Target, the PTS lactose/cellobiose transporter subunit IIA from Rossellomorea marisflavi: MLSMEENAFAIILKGGNGKSFAMEAIREAKNGNIDKAHALMNKASAELVAAHHLQSDMIRNEVNGTPQPISLLLIHAQDHLMNALTVKDMAGEMIDMYDKMNQGGLLRG

Starting binder, a 63-residue minibinder: GPEEIRRSLIRLFEDGYERAERAREAKEASGDPNDREAQIAIDSYYAMTDLAFMAHLLLRASQ

Predicted starting complex, target first:
């Protein structure tokens, strides 16, 4: 069982990795590498799934009588996760836009 | 009151999480990893889940 600090750190890391994969996916799509962009978005999704599994475990433990202490670190970690999900959503829209441009022959590469 | 709100937030989290997981499993089973409509639905349920989780943390912090 992870401590609150370990859970918060893991959520920060997974959120950060997800955001980084999403940003890299945008860059690949801009360069016309649409299949690679989709692969990176799938990696971003997997990171965020893992973060949400940690949330689920924390809620389950709380319902079963072992609530984690509340701290600013945990709240901050949650901000990172929500930010990462938003970035991933926007990245998906941007990749779709670049994909349409690539189909029209407007992208380099 | 506060206890009713807390229970409602936990239910909202659980509902969002279950919907996200079912939608993710359905997308995986469909065999199209690039189905954007399916992914938008998954991410919308995770967004609901995240809002419920944050509200729950903030309610507990306010005690």
């Amino acid at each position: 069982m992870l401590s609150m600090e370990e859970n918060a750190f893991a959520i920060i890391l997974k959120g950060g990795n997800g955001k980084s994969f999403a940003m890299e996916a945008i860059r690949e799509a801009k360069n016309g590498n649409i299949d690679k962009a989709h692969a990176l978005m799938n990696k971003a999704s997997a990171e965020l799934v893992a973060a949400h599994h940690l949330q689920s475990d924390m809620i389950r433990n709380e319902v079963n009588g072992t609530p984690q202490p509340i701290s600013l670190l945990l709240i901050h970690a949650q901000d990172h996760l929500m930010n990462a999900l938003t970035v991933k959503d926007m990245a998906g829209e941007m990749i779709d836009m670049y994909d349409k441009m690539n189909q029209g022959g407007l992208l380099r590469g | 009151g506060p206890e009713e709100i807390r229970r409602s937030l936990i239910r909202l989290f659980e509902d969002g999480y279950e919907r996200a997981e079912r939608a993710r499993e359905a997308k995986e089973a469909s065999g199209d990893p690039n189905d954007r409509e399916a992914q938008i639905a998954i991410d919308s349920y995770y967004a609901m889940t995240d809002l419920a989780f944050m509200a729950h943390l903030l309610l507990r912090a306010s005690q």

The site is a mostly helical surface of the target. It includes hydrophobic residues such as V49, I59, I75, M82 and L85, the polar H52, H53, Q55 and Q78, and the charged E62, K88, D89 and E93, along with a loop from P67 to I70. The binder faces it with two helices. All structures and binding outcomes here come from computation, not measurement. Each design is compared with the parent, the best design up to that point.

Is A61->E a gain or a loss for binding? A predicted loss. Binder A61, on helix 2, only grazes target I70 and I75. Glutamate rests against I70, while binder L57 shifts from I75 to I70. A charge probably suits this hydrophobic spot poorly.

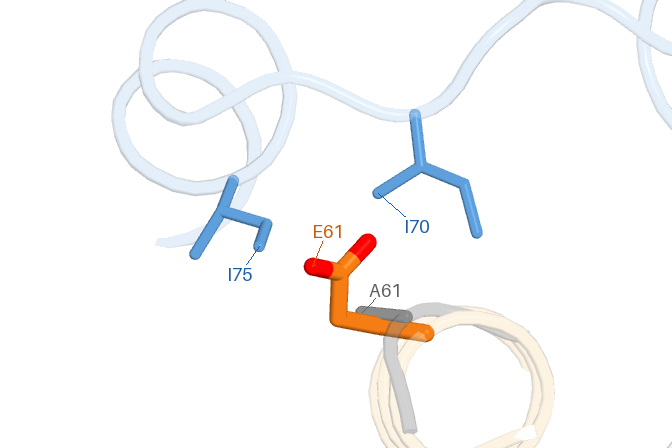
A61->E is shown near target I70 and I75, with the old side chain gray, the new one orange and target residues blue. These views use one predicted model apiece and draw its polar contacts as dashes; the description keeps to bonds found in a majority of the models.

Is D43->N harmful or helpful? Harmful, the prediction says. Binder D43, on helix 2, lies against target L85 and forms a salt bridge with K88, though it is close to the like-charged D89. Asparagine hydrogen-bonds to D89 but gives up the bridge, and binder R36 loses its own to target E93. The attraction seems to outweigh the repulsion.

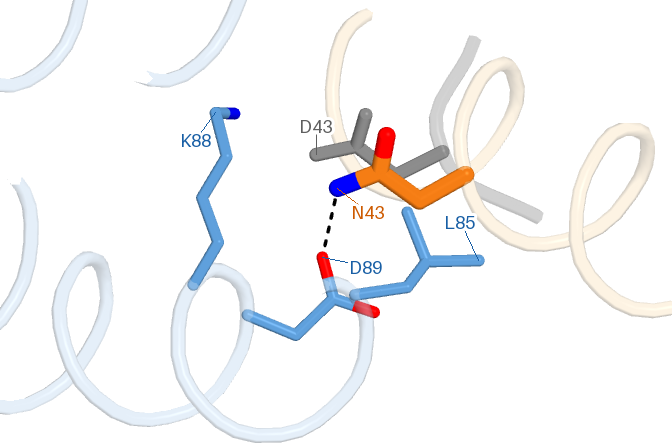
D43->N is shown with target L85, K88 and D89.

If the binder carried Y46->Q, would it bind more strongly? No, binding is expected to weaken. This helix 2 tyrosine covers target V49 and H52, whereas glutamine reaches only H52. The broad ring likely shields the valine in a way a slim polar chain cannot.

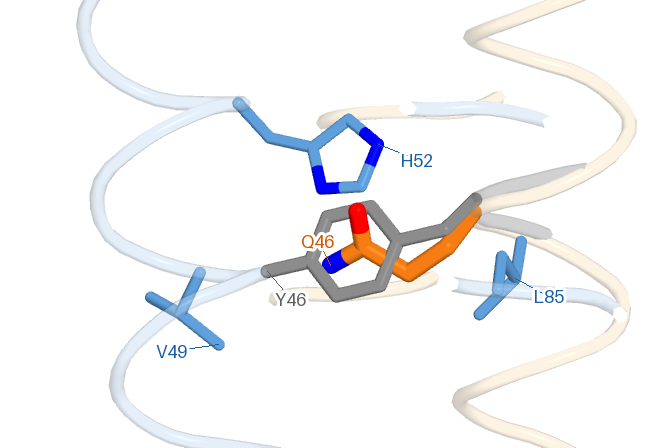
Y46->Q is shown with target V49, H52 and L85.

Would you call I10->L with Q39->E a gain or a loss? A predicted gain. On helix 1, leucine settles against target I59, which isoleucine only brushed. On helix 2, glutamate turns glancing contacts into a hydrogen bond with target S45 and a salt bridge with K88. Either substitution could be responsible, and both pass into the new parent.

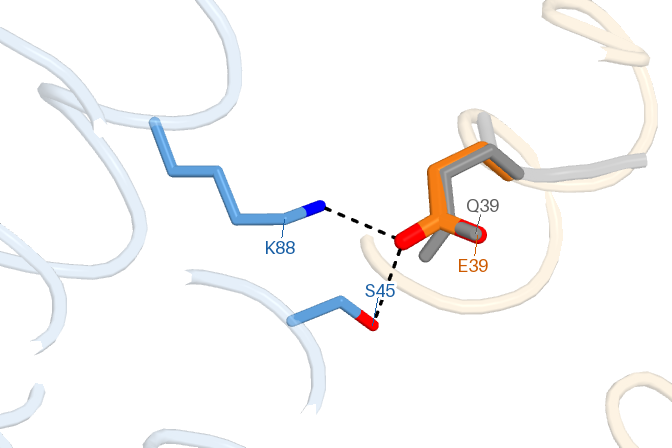
Q39->E is shown with target S45 and K88.

Does Y45->F hurt or help? Neither, by the computed result. Neither ring at this helix 2 position touches the target steadily, so the hydroxyl appears dispensable. Binder N34 gains a hydrogen bond to target H38, but the parent stays.

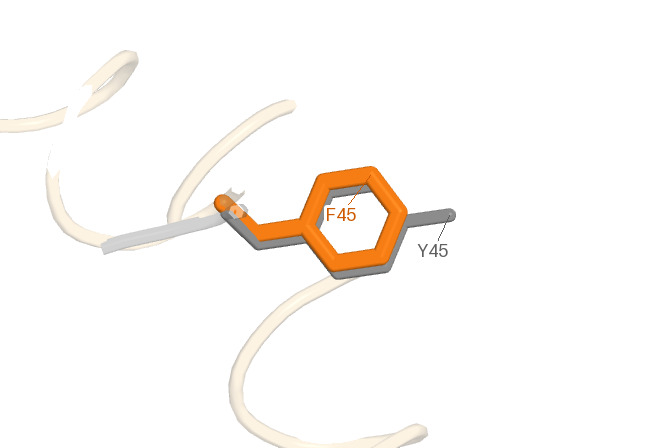
Y45->F is shown with no target residue close enough to draw.

With Y17->H, would binding get stronger? No, it is predicted to stay about the same. On helix 1, tyrosine lies along target H52, H53 and S56 and hydrogen-bonds to H53. The smaller histidine keeps only S56, now with a hydrogen bond. That bond, and a new one from binder D50 to target Q78, may offset the lost surface.

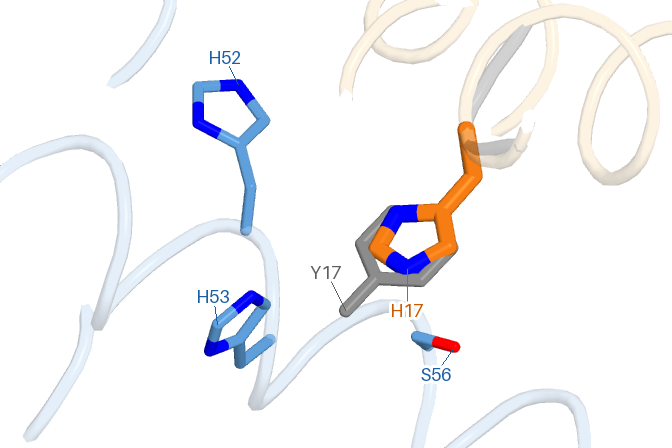
Y17->H is shown with target H52, H53 and S56.

Do L10->W and E14->D add up to a gain or a loss? A loss, as modelled. Tryptophan touches target V63 in place of leucine's I59, and shortening residue 14, also on helix 1, removes a faint contact with I59. Poorer coverage of I59 may be the cost, though the two effects cannot be separated.

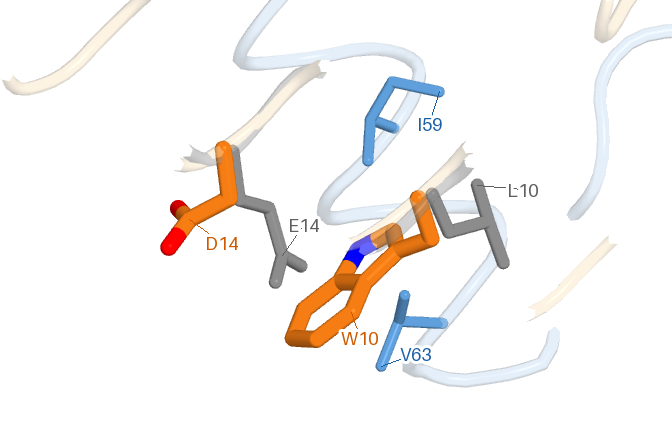
L10->W and E14->D are shown with target I59 and V63.

Is R36->E harmful or helpful? It is predicted to be harmful. This helix 2 arginine rests on target G92, forms salt bridges with D89 and E93, and hydrogen-bonds to the D89 backbone. Glutamate loses all this and sits near the like-charged D96. The acidic patch appears to favor a positive partner.

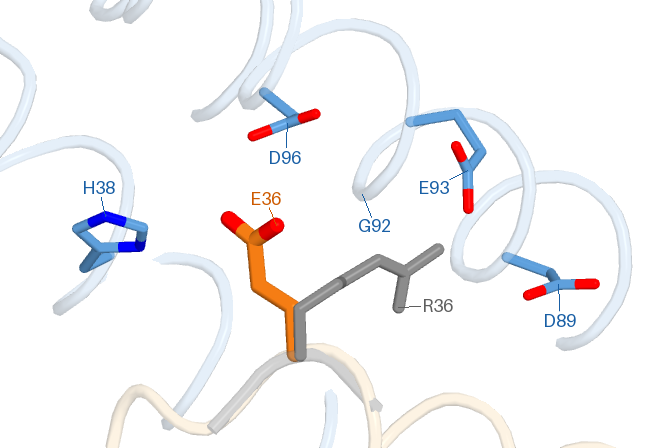
R36->E is shown with target H38, D89, G92, E93 and D96.

If the binder carried E21->S, would its grip tighten? No, little change is expected. In the parent, this helix 1 glutamate only skims target H53, and serine makes no steady contact, so there was probably little to lose. The parent is kept.

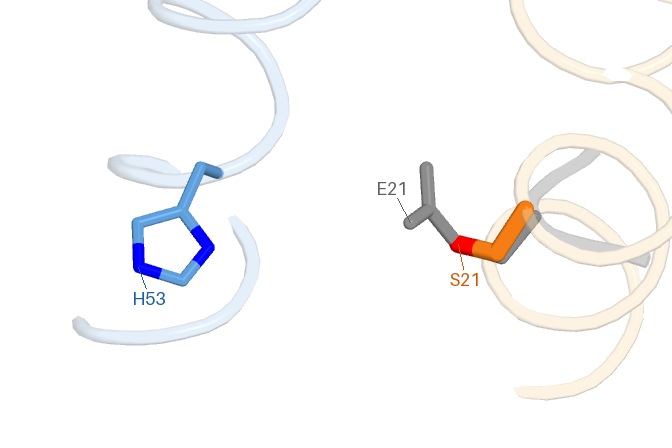
E21->S is shown with target H53.

Is the pair R24->V and F53->N a gain or a loss? A large predicted loss. In the parent, R24 on helix 1 leans on target V49, and F53 on helix 2 nestles among target Q55, M58, I59 and Q78. The variant has no reliable bound arrangement to inspect. Swapping that ring for a small amide is a plausible cause, but R24->V may contribute.

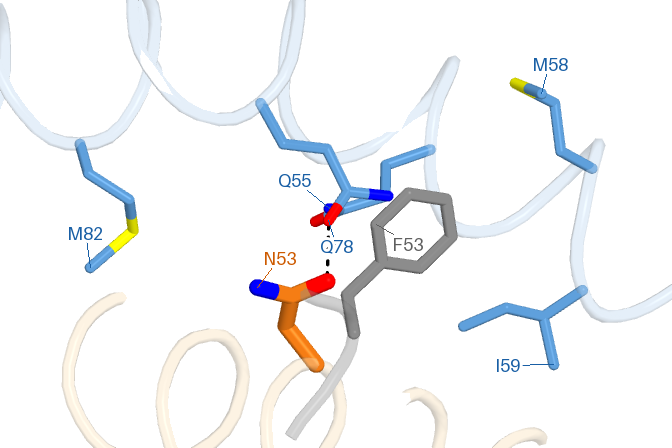
F53->N is shown with target Q55, M58, I59, Q78 and M82.

Are Y46->W and D50->A harmful or helpful together? Very harmful, in the prediction. Binder Y46 covers target V49 and H52, while D50, a helical turn away, hydrogen-bonds to H52 and Q55 and touches M82. This variant cannot be placed on the target with confidence. Alanine cannot make those side-chain bonds and tryptophan may crowd the site, so either could be to blame.

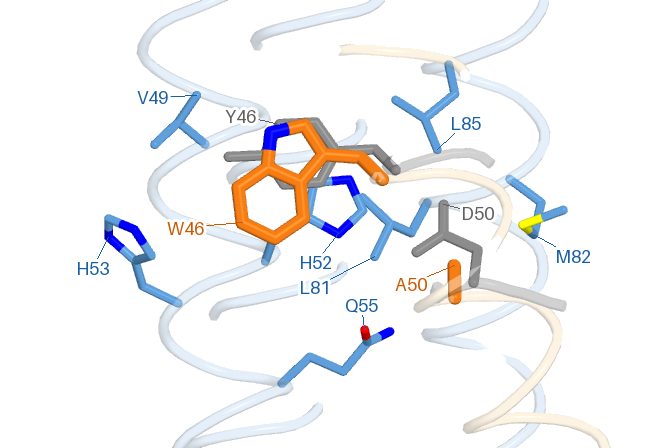
D50->A and Y46->W are shown with target V49, H52, H53, Q55, L81, M82 and L85.

Would R36->N with F53->L strengthen binding? No, it is expected to weaken greatly. Asparagine hydrogen-bonds to target D96 and the G92 backbone but loses arginine's salt bridges. Leucine keeps target Q55, I59 and Q78 but misses M58. Elsewhere, binder Y46 leaves target V49 and binder M54 leaves D79 and M82. New contacts, including a salt bridge from binder R6 to target E62, seemingly cannot compensate. Neither substitution is isolated.

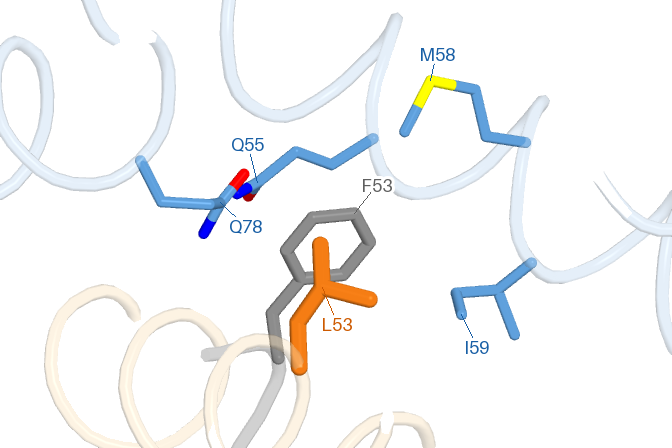
F53->L is shown with target Q55, M58, I59 and Q78.

Is L51->R a gain or a loss? A computed gain, giving a new parent. On helix 2, leucine sits against target M82, which arginine hardly meets. Binder D50 gains a hydrogen bond to target Q78, while Y17 and R36 lose contacts with target H53 and the D89 backbone, respectively. These shifts do not clearly explain the result.

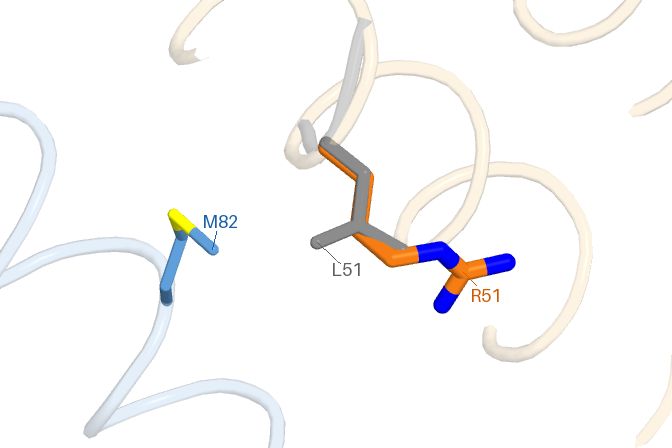
L51->R is shown with target M82.

Does Y17->W hurt or help? Neither, the prediction suggests, so tyrosine stays. Tryptophan adds target H53 to the H52 and S56 that tyrosine touches in this parent. Taken with the histidine result, the position seems tolerant of ring size.

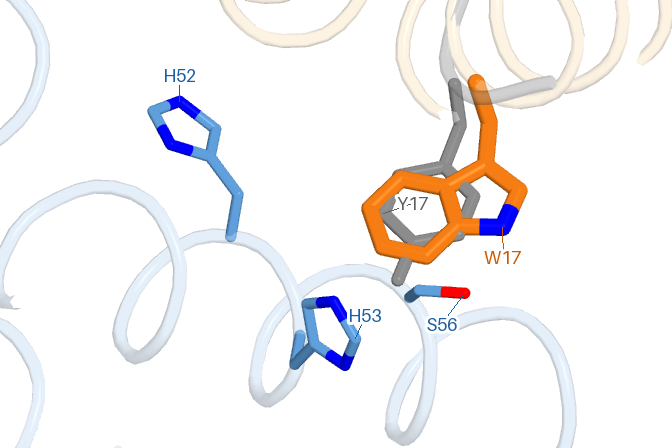
Y17->W is shown with target H52, H53 and S56.

If the binder carried R60->L, would binding get stronger? No, it is predicted to weaken sharply. Near the end of helix 2, arginine forms a salt bridge with target E62, hydrogen-bonds to the Q68 backbone and lies against I70. Leucine keeps only I70, and binder F53 slips off target M58. Hydrophobic contact alone seems a poor replacement for those polar links.

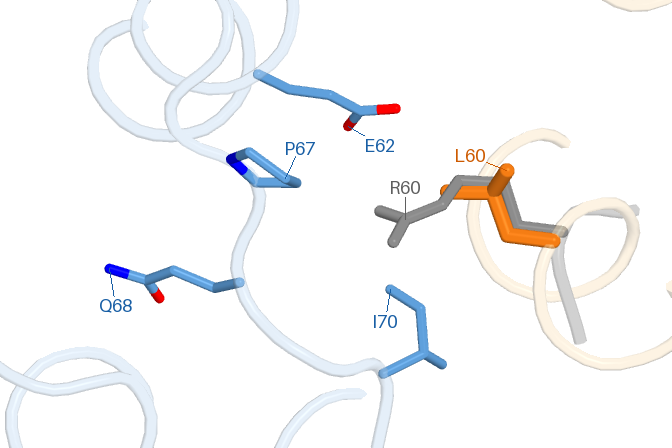
R60->L is shown with target E62, P67, Q68 and I70.

Would you judge D43->L a gain or a loss? A predicted loss. Leucine touches target L85 and D89 but cannot pair with K88, and binder E39 loses its hydrogen bond to target S45. Since asparagine also fell short, the negative charge is probably what counts.

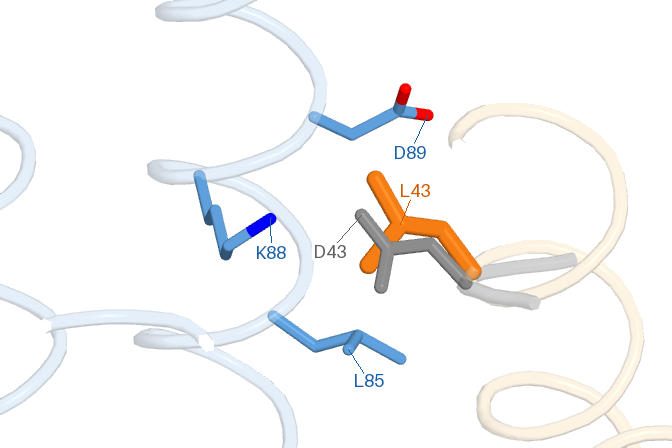
D43->L is shown with target L85, K88 and D89.

Is R60->Q harmful or helpful? Harmful, as computed. Glutamine keeps target I70 and hydrogen-bonds to E62, but loses the salt bridge and the Q68 backbone bond. The remaining polar link may be why it suffers less than leucine.

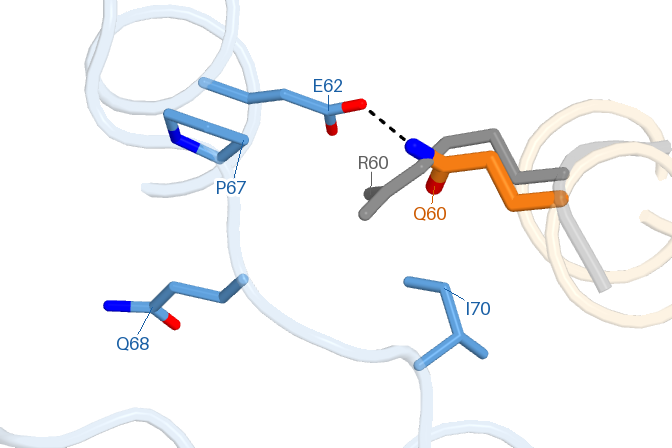
R60->Q is shown with target E62, P67, Q68 and I70.

Would a binder with L59->F hold on more strongly? Yes, according to the prediction, and it becomes the parent. Neither side chain at this helix 2 position steadily touches the target, so the contacts offer no explanation.

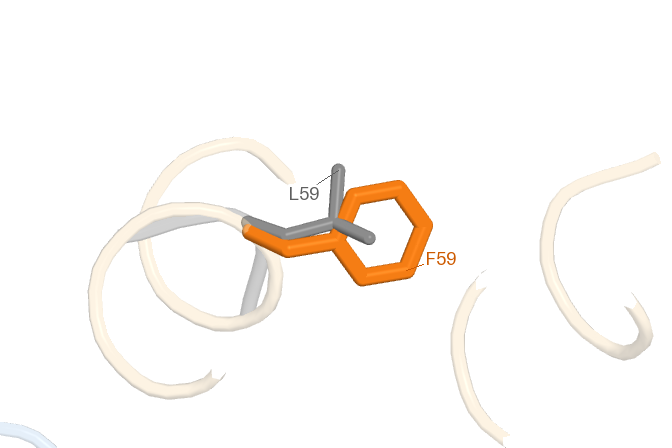
L59->F is shown with no target residue close enough to draw.

Is F13->A a gain or a loss? A wash, as modelled, so phenylalanine stays. This helix 1 ring spans target Q55, S56 and I59, while alanine keeps only I59. Binder L10 picks up target E62 and V63, and binder L57 picks up Q78, which may compensate.

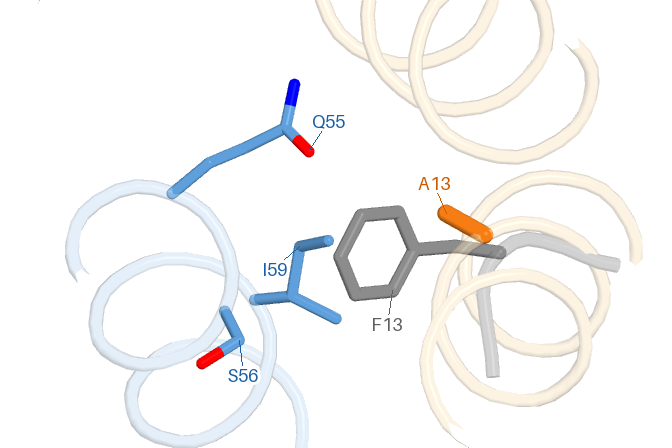
F13->A is shown with target Q55, S56 and I59.

The best design carries I10->L, Q39->E, L51->R and L59->F. It is predicted to bind far better than the starting binder, and its interface is modelled with confidence.

Final binder: GPEEIRRSLLRLFEDGYERAERAREAKEASGDPNDREAEIAIDSYYAMTDRAFMAHLLFRASQ

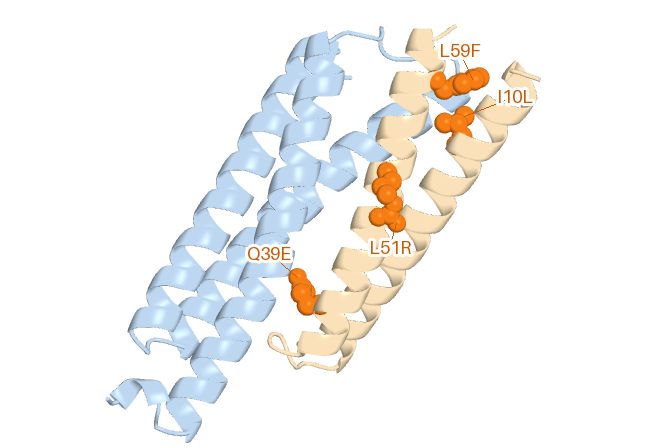
The final complex is shown with the target pale blue, the binder pale orange and the side chains that differ from the start as orange spheres.

For this target, the predictions favor an interface carried by helix 2, with charges matched to their partners: binder R36 at the acidic patch around target E93, D43 at K88, and R60 at E62 and the neighboring loop. Between them, they favor the ring of binder Y46 over target V49 and H52. Binder D50, bonding to target H52 and Q55, and F53, beside M58 and I59, also look worth keeping, though each was changed only in a pair.

Binder L10 and E39 are favored together, and R51 and F59 individually, for reasons the contacts leave open. Binder positions 13, 17, 21 and 45 tolerate the substitutions tried. The predictions advise against reversing the charge at binder position 36, removing it at 43 or 60, trading the ring at 46 for glutamine, or placing glutamate at 61 beside the target's isoleucines.